The target is the Anaphase-promoting complex subunit 4 WD40 domain-containing protein of Eutrema salsugineum.

Target sequence: MATLDSGTTCSSWNHSGHRLATGSLDGILSVYDSPVPSSSSSSSFTCTSKVRVSESSVAKIVWLPSEYGDAVACICEDGSLSIWEEVSEDTHALEWKSCKSIKNQSSQVLDVQFGVSRKSLKMVAAYSDGYLRVFELLNPLELKNWQLQVAYSYTTSLTSRL

Starting minibinder sequence: MTLLELRAEERILSKKFNKPVIRANLKSSDGEAARLKAEIEKEYAGAFKEINRLIREAQEREARS

Predicted complex (target, then binder):
Amino acid sequence: MATLDSGTTCSSWNHSGHRLATGSLDGILSVYDSPVPSSSSSSSFTCTSKVRVSESSVAKIVWLPSEYGDAVACICEDGSLSIWEEVSEDTHALEWKSCKSIKNQSSQVLDVQFGVSRKSLKMVAAYSDGYLRVFELLNPLELKNWQLQVAYSYTTSLTSRL
Amino acid sequence: MTLLELRAEERILSKKFNKPVIRANLKSSDGEAARLKAEIEKEYAGAFKEINRLIREAQEREARS
């Protein structure tokens, strides 16, 4: 049985249920693997990776669609959004590497969702300034190049301090 | 190999498989993309069959411990 670290603030299961990603108060992404994603309540989870993704707390983790490999978006309390991908070396060593980090100085990323539209991967990020921003992955073989396509206002009243 | 190690190898294989499929979908007509995907599936079928066999064997070994 694996025990989550005491500083854990968020978690997210990958689409297969074999992997659990967690974020911590001190900005650490941890990945736990289970050999069996069975509903028979297997408790055999092993922490296979730890990497610092921010100096601030990790607020939310979202897995990318599995067709694009094992990758997550991390939303941190400093308002940033970063994309991290598990990559392999020729020696079968697996490690997590940063692909992209997005930080708007005047607003914070609150949430993110992924979807495929017109054969391209899209990332929709909700910002504290009341806009949804849609990013498109320019090269589907590399998770590095994301281009802002459009921004939509999702509320006309969000500009007030509530 | 342990079950966790075999799962890692399966992830690596899946990445290798998914790249040409994504490329085919992006750069080809729908009909040609389907044909290319079927060809890629045939190319990787043996590797997936073998890794799945090893995983089943490892599941059985570790369930007995």
């Amino acid at each position: 049985m694996a025990t989550l670290d005491s500083g854990t603030t968020c978690s997210s299961w990958n689409h297969s249920g074999h992997r659990l990603a967690t974020g911590s108060l001190d900005g650490i992404l941890s990945v736990y693997d289970s050999p069996v994603p069975s509903s028979s309540s297997s408790s055999s989870f092993t922490c296979t990776s730890k990497v610092r993704v921010s100096e601030s707390s990790v607020a939310k983790i979202v897995w990318l669609p599995s067709e694009y490999g094992d990758a997550v978006a991390c939303i941190c309390e400093d308002g940033s959004l970063s994309i991290w991908e598990e990559v392999s070396e020729d020696t079968h060593a697996l490690e997590w590497k940063s692909c992209k980090s997005i930080k708007n100085q005047s607003s914070q990323v609150l949430d993110v969702q992924f979807g495929v539209s017109r054969k391209s991967l899209k990332m929709v990020a909700a910002y504290s300034d009341g806009y949804l921003r849609v990013f498109e992955l320019l090269n589907p073989l590399e998770l590095k190049n994301w281009q802002l396509q459009v921004a939509y206002s999702y509320t006309t009243s969000l500009t007030s301090r509530l | 190999m342990t079950l966790l190690e075999l799962r890692a190898e399966e992830r690596i294989l899946s990445k290798k498989f998914n790249k040409p499929v994504i490329r085919a979908n992006l750069k080809s007509s729908d009909g040609e993309a389907a044909r290319l995907k079927a060809e890629i599936e045939k190319e990787y079928a043996g590797a997936f069959k073998e890794i799945n066999r090893l995983i089943r064997e490892a599941q059985e070994r570790e369930a007995r411990s």

All structures and effects described here come from computation, and none has been measured in an experiment.

The first design makes the mutations R11D and D30E. Binder R11, in the first helix, forms a salt bridge with target E86 while lying against the like-charged target R19, and binder D30 pairs with target K119. With these mutations, the binder is predicted to bind far less strongly. It cannot be placed reliably on the target. An aspartate might seem a good partner for target R19, but it probably meets repulsion from E86 and other acids nearby.

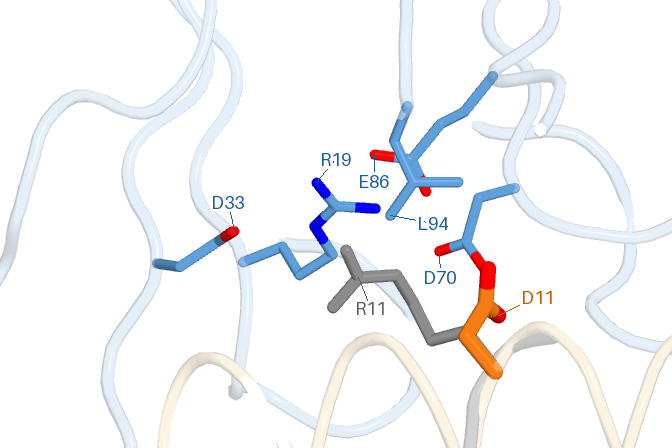
R11D laid onto the parent's pose near target R19, D33, D70 and E86, with the old side chain gray, the new one orange and target residues blue. Here and below, any dashes link polar atoms that lie close in one sampled model; the discussion ignores those that don't recur across predictions.

The next design combines R11E with K19V, where the binder's K19 rests against target L141. Scored against the parent sequence, still the starting one, its predicted binding is much worse. Again no dependable pose emerges. The longer acid may face the same repulsion, and valine may be too short to reach L141.

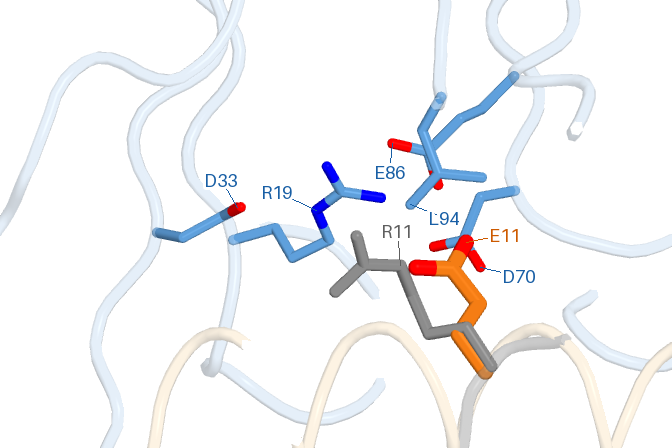
R11E laid onto the parent's pose, with target R19, D33, D70 and E86.

Now consider K15R, A33F and I51L. Binder K15 hydrogen-bonds to the backbone of target E86, while A33 and I51, in the second helix, make no lasting contact. Together these mutations strengthen predicted binding, and this design becomes the parent sequence. R15 keeps the hydrogen bond, F33 grazes target R118, and L51 stays clear of the target. Binder N25 and S28 gain hydrogen bonds to R118 as the D30 salt bridge disappears. The gain may come from this rearrangement, but no single mutation can be credited.

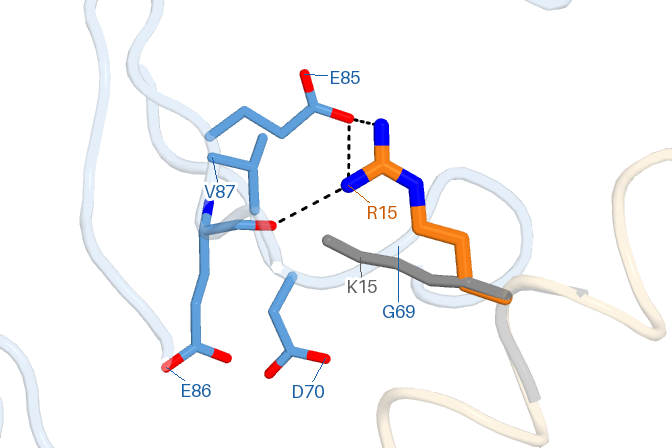
K15R beside target G69, D70, E85 and E86.

R7L, R11I and R23E remove arginines along the first helix. R7 touches target H18 and hydrogen-bonds to the backbone of P35, R11 pairs with target E86, and R23 lies against target L141. The set seems to diminish predicted affinity greatly. The binding position becomes uncertain, plausibly because leucine and isoleucine side chains cannot make the polar interactions of arginine.

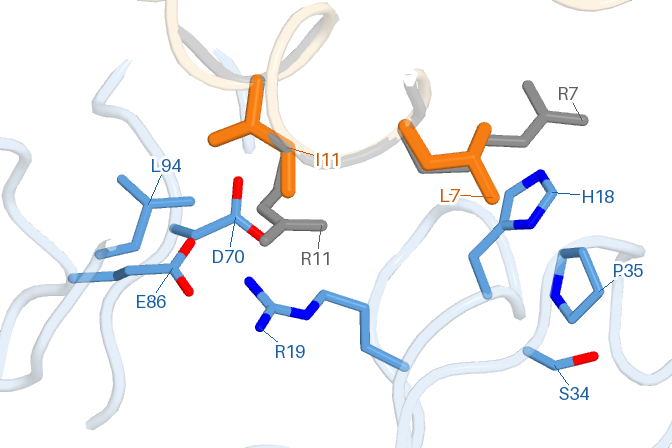
R11I and R7L laid onto the parent's pose, with target H18, R19, P35 and E86.

Another design carries R15L, L26K and S29F. In the parent sequence, R15 bonds to the target's E86 backbone, L26 covers target P140, and the backbone of loop residue S29 bonds to target R118. So mutated, the binder is expected to bind much more weakly. Its placement is unresolved. Losing a hydrogen-bond donor at 15 and putting a charge against a proline ring could both contribute.

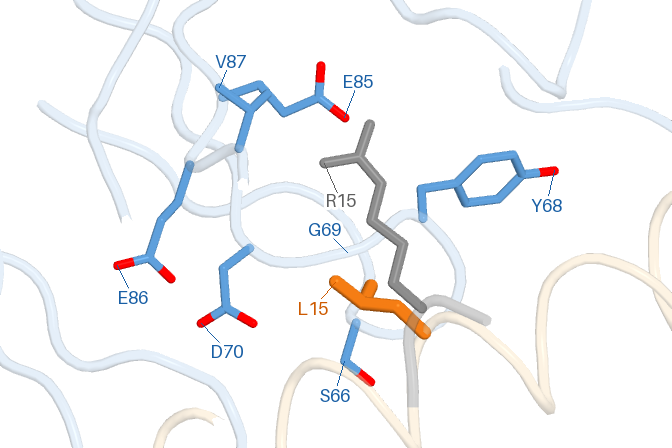
R15L laid onto the parent's pose, near target G69, D70, E85 and E86.

R15L is also tested alongside A8V, which enlarges an alanine that only brushes target L94. Against the parent sequence, this variant's computed binding is far worse. Here the contacts can be read: V8 sits against L94, while L15 loses the hydrogen bond and only skims target G69. An added hydrophobic contact thus need not mean a better design. Leucine probably suits the acidic patch at E85 and E86 poorly, although A8V may share the blame.

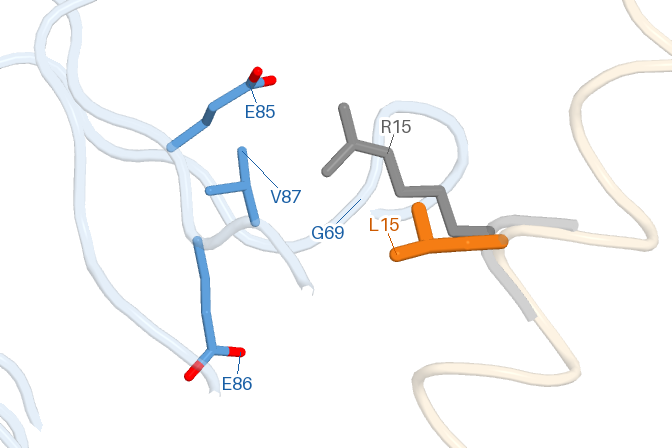
R15L with target G69, E85, E86 and V87.

N18H, K19L and I22V alter the far part of the first helix. N18 touches target E67 and bonds to its backbone, K19 meets target L141, and I22 nestles among target Y68, P140 and L141. The combination sharply weakens predicted binding. No trustworthy arrangement is found. Valine may underfill this hydrophobic patch, but its effect cannot be separated from the other two.

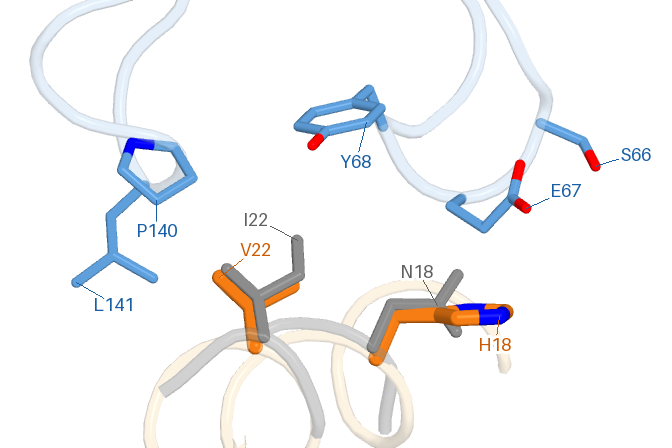
I22V and N18H with target E67, Y68, P140 and L141.

The following design pairs R11H with N25D. R11 still bridges to target E86, and N25 lies along target R118, bonding to its backbone. The pair seems to reduce modelled affinity severely. The complex is again poorly defined. Histidine is shorter than arginine and mostly neutral, so it is probably a poor substitute among the target's acids.

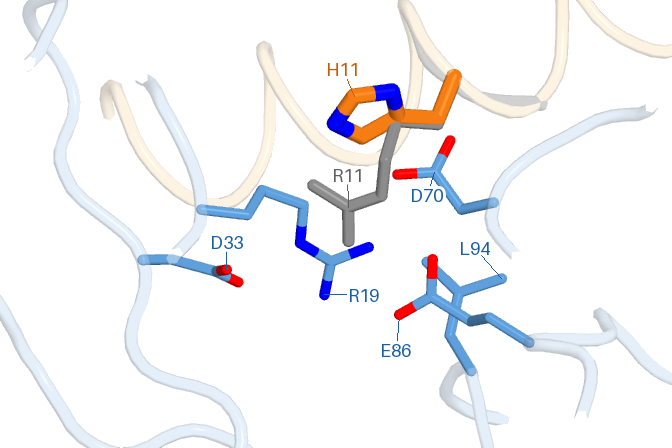
R11H laid onto the parent's pose, with target R19, D33, D70 and E86.

Next come L4T, S28W and F33W. Binder L4 lies over target D33 and S34, the S28 backbone bonds to target R118 and K119, and F33 just reaches R118. With these changes, the binder is predicted to bind far less strongly. The model settles on no clear binding mode. Threonine offers less nonpolar surface and favors helices less than leucine, and the tryptophans may crowd the region around the binder's loop.

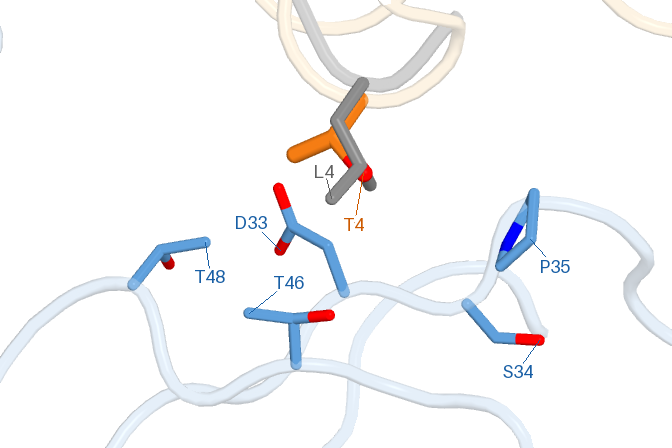
L4T beside target D33, S34, P35 and T46.

R7H, E43K and Q59R change the arginine that meets target H18 and P35, plus two second-helix residues with no persistent contact. Compared with the parent sequence, predicted binding is judged worse. H7 touches P35 and keeps the bond to its backbone but loses H18, and R59 grazes P35. Elsewhere, binder R15 loses its hydrogen bond and I22 leaves target Y68. The shorter side chain at 7 may let the helix shift, though the other mutations could also matter.

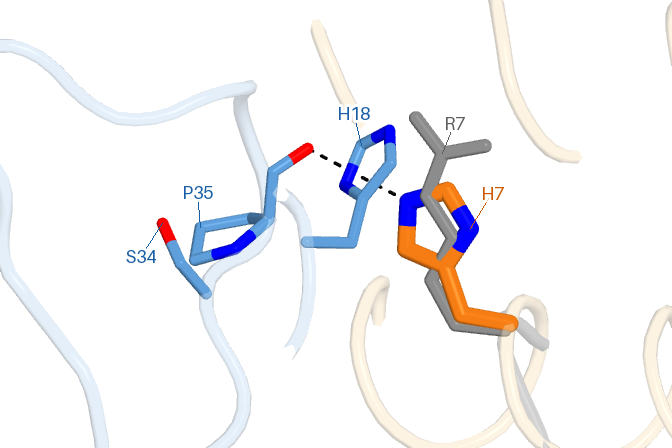
R7H with target H18, S34 and P35.

K19R and P20D change neighboring binder residues, of which K19 leans on target L141 and P20 has no stable contact. These mutations strengthen predicted binding, and both pass into the new parent sequence. Binder R19 stays against L141 and adds a hydrogen bond to its backbone, while R15 and N18 lose their bonds to the target backbone. D20 makes no lasting contact, but removing a proline may relieve strain in the helix. Either mutation could account for the gain.

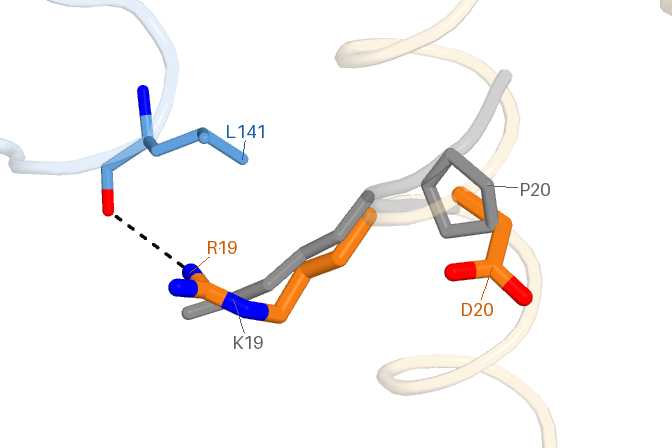
K19R and P20D near target L141.

In the next design, I12R replaces a residue resting on target L94, and Q59R replaces one that does not engage the target. The pair seems to leave predicted affinity about intact, so the parent sequence is kept. R12 contacts target T91 instead, R59 brushes target V36, and binder R7 settles against P35. R11 loses its salt bridge to E86, which suggests that its apparent importance rests on more than this one pairing.

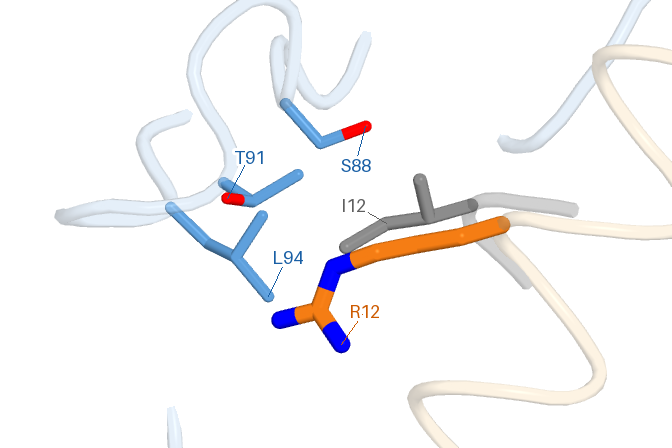
I12R with target S88, T91 and L94.

Now take R15K, N25Q and E60K. In the current parent sequence, R15 forms a salt bridge with target E85, N25 touches target K119 and bonds to it through its own backbone, and E60 has no regular partner. This binder is expected to bind about as strongly, and it is not carried forward. K15 keeps the salt bridge, touches G69 and bonds to the E86 backbone, while Q25 behaves like N25. Either long basic side chain appears to serve at 15.

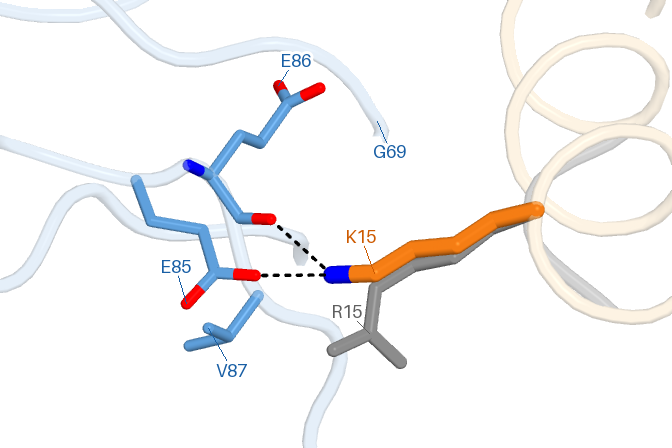
R15K beside target G69, E85 and E86.

L3A, I22F and Q59M span both helices. L3 touches target P35, I22 sits among target Y68, P140 and L141, and Q59 makes no lasting contact. Scored against the parent sequence, the variant's predicted binding is better, and it becomes the new parent. A3 still touches P35, F22 extends the old contacts to target E67, and M59 lies over target P35 and V36. Binder R7 gains a hydrogen bond to H18, while R11 gives up a salt bridge that the parent made with target D33. Fuller coverage of both hydrophobic patches is a likely reason, though no mutation is isolated.

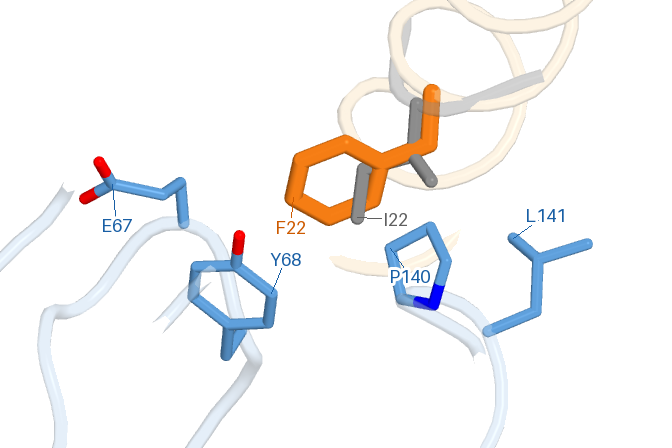
I22F with target E67, Y68, P140 and L141.

E9K and N25H change a glutamate in marginal contact with target H92 and the asparagine beside target K119. They leave predicted binding essentially as it is, and the parent sequence stays. K9 hydrogen-bonds to H92 without evident benefit, and H25 preserves the contacts with K119. Position 25 probably tolerates glutamine and histidine because its hydrogen bond comes from the backbone.

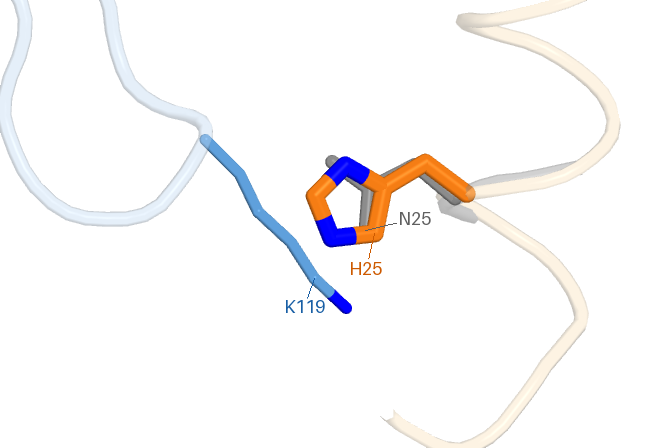
N25H beside target K119.

E9I, R11E and F22K replace the glutamate near target H92, the arginine paired with target E86, and the phenylalanine covering target Y68, P140 and L141. The mutations seem to diminish predicted affinity drastically. No credible pose remains. An acid once more faces the target's acids, and a charge now occupies the hydrophobic patch, so either could be responsible.

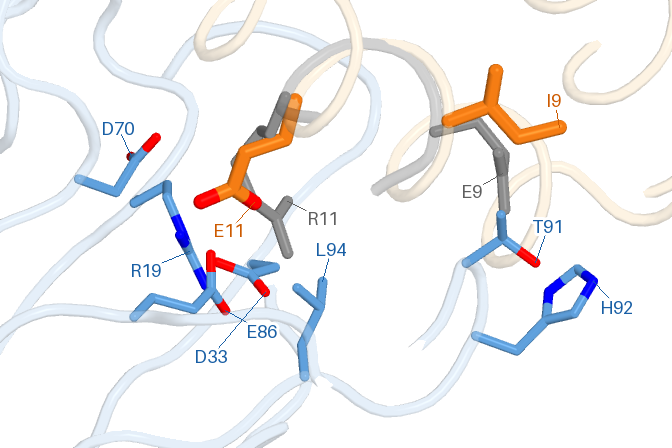
R11E and E9I laid onto the parent's pose, with target R19, E86, H92 and L94.

The best design overall carries L3A, K15R, K19R, P20D, I22F, A33F, I51L and Q59M. It is predicted to bind far better than the starting binder, with a confidently modelled interface.

Final sequence: MTALELRAEERILSRKFNRDVFRANLKSSDGEFARLKAEIEKEYAGAFKELNRLIREAMEREARS

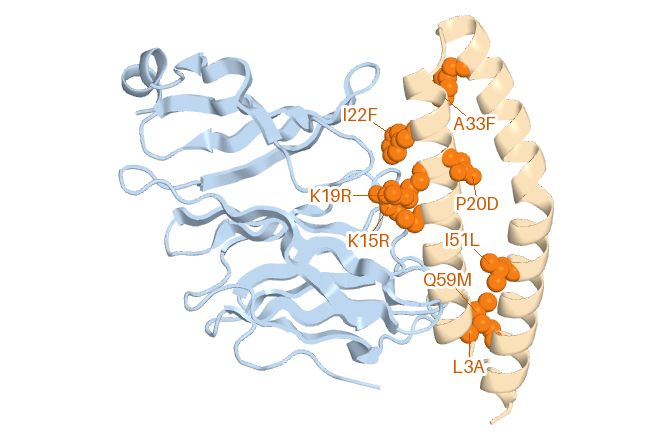
The final complex, with the target pale blue, the binder pale orange and side chains that differ from the start as orange spheres.

Against this target, the predictions favor a long first helix that presents basic residues in its middle and nonpolar ones toward each end. Arginine is favored at binder position 11, by target E86: every design replacing it fares far worse, although each also carries other mutations. Position 15 suits arginine or lysine, facing target E85. Arginine also serves at 7, bonding to target H18 and the P35 backbone, and at 19, bonding to the L141 backbone.

The favored nonpolar contacts are F22 and L26 on the target's Y68, P140 and L141 patch, and L4 with the second helix's M59 around target P35. Positions 3, 9, 12 and 25 appear more forgiving. The predictions argue against acidic, neutral or hydrophobic replacements at 11 and leucine at 15 and, more tentatively, against shrinking 4, 7 or 22, charging 22 or 26, and placing bulky aromatics in the binder's loop.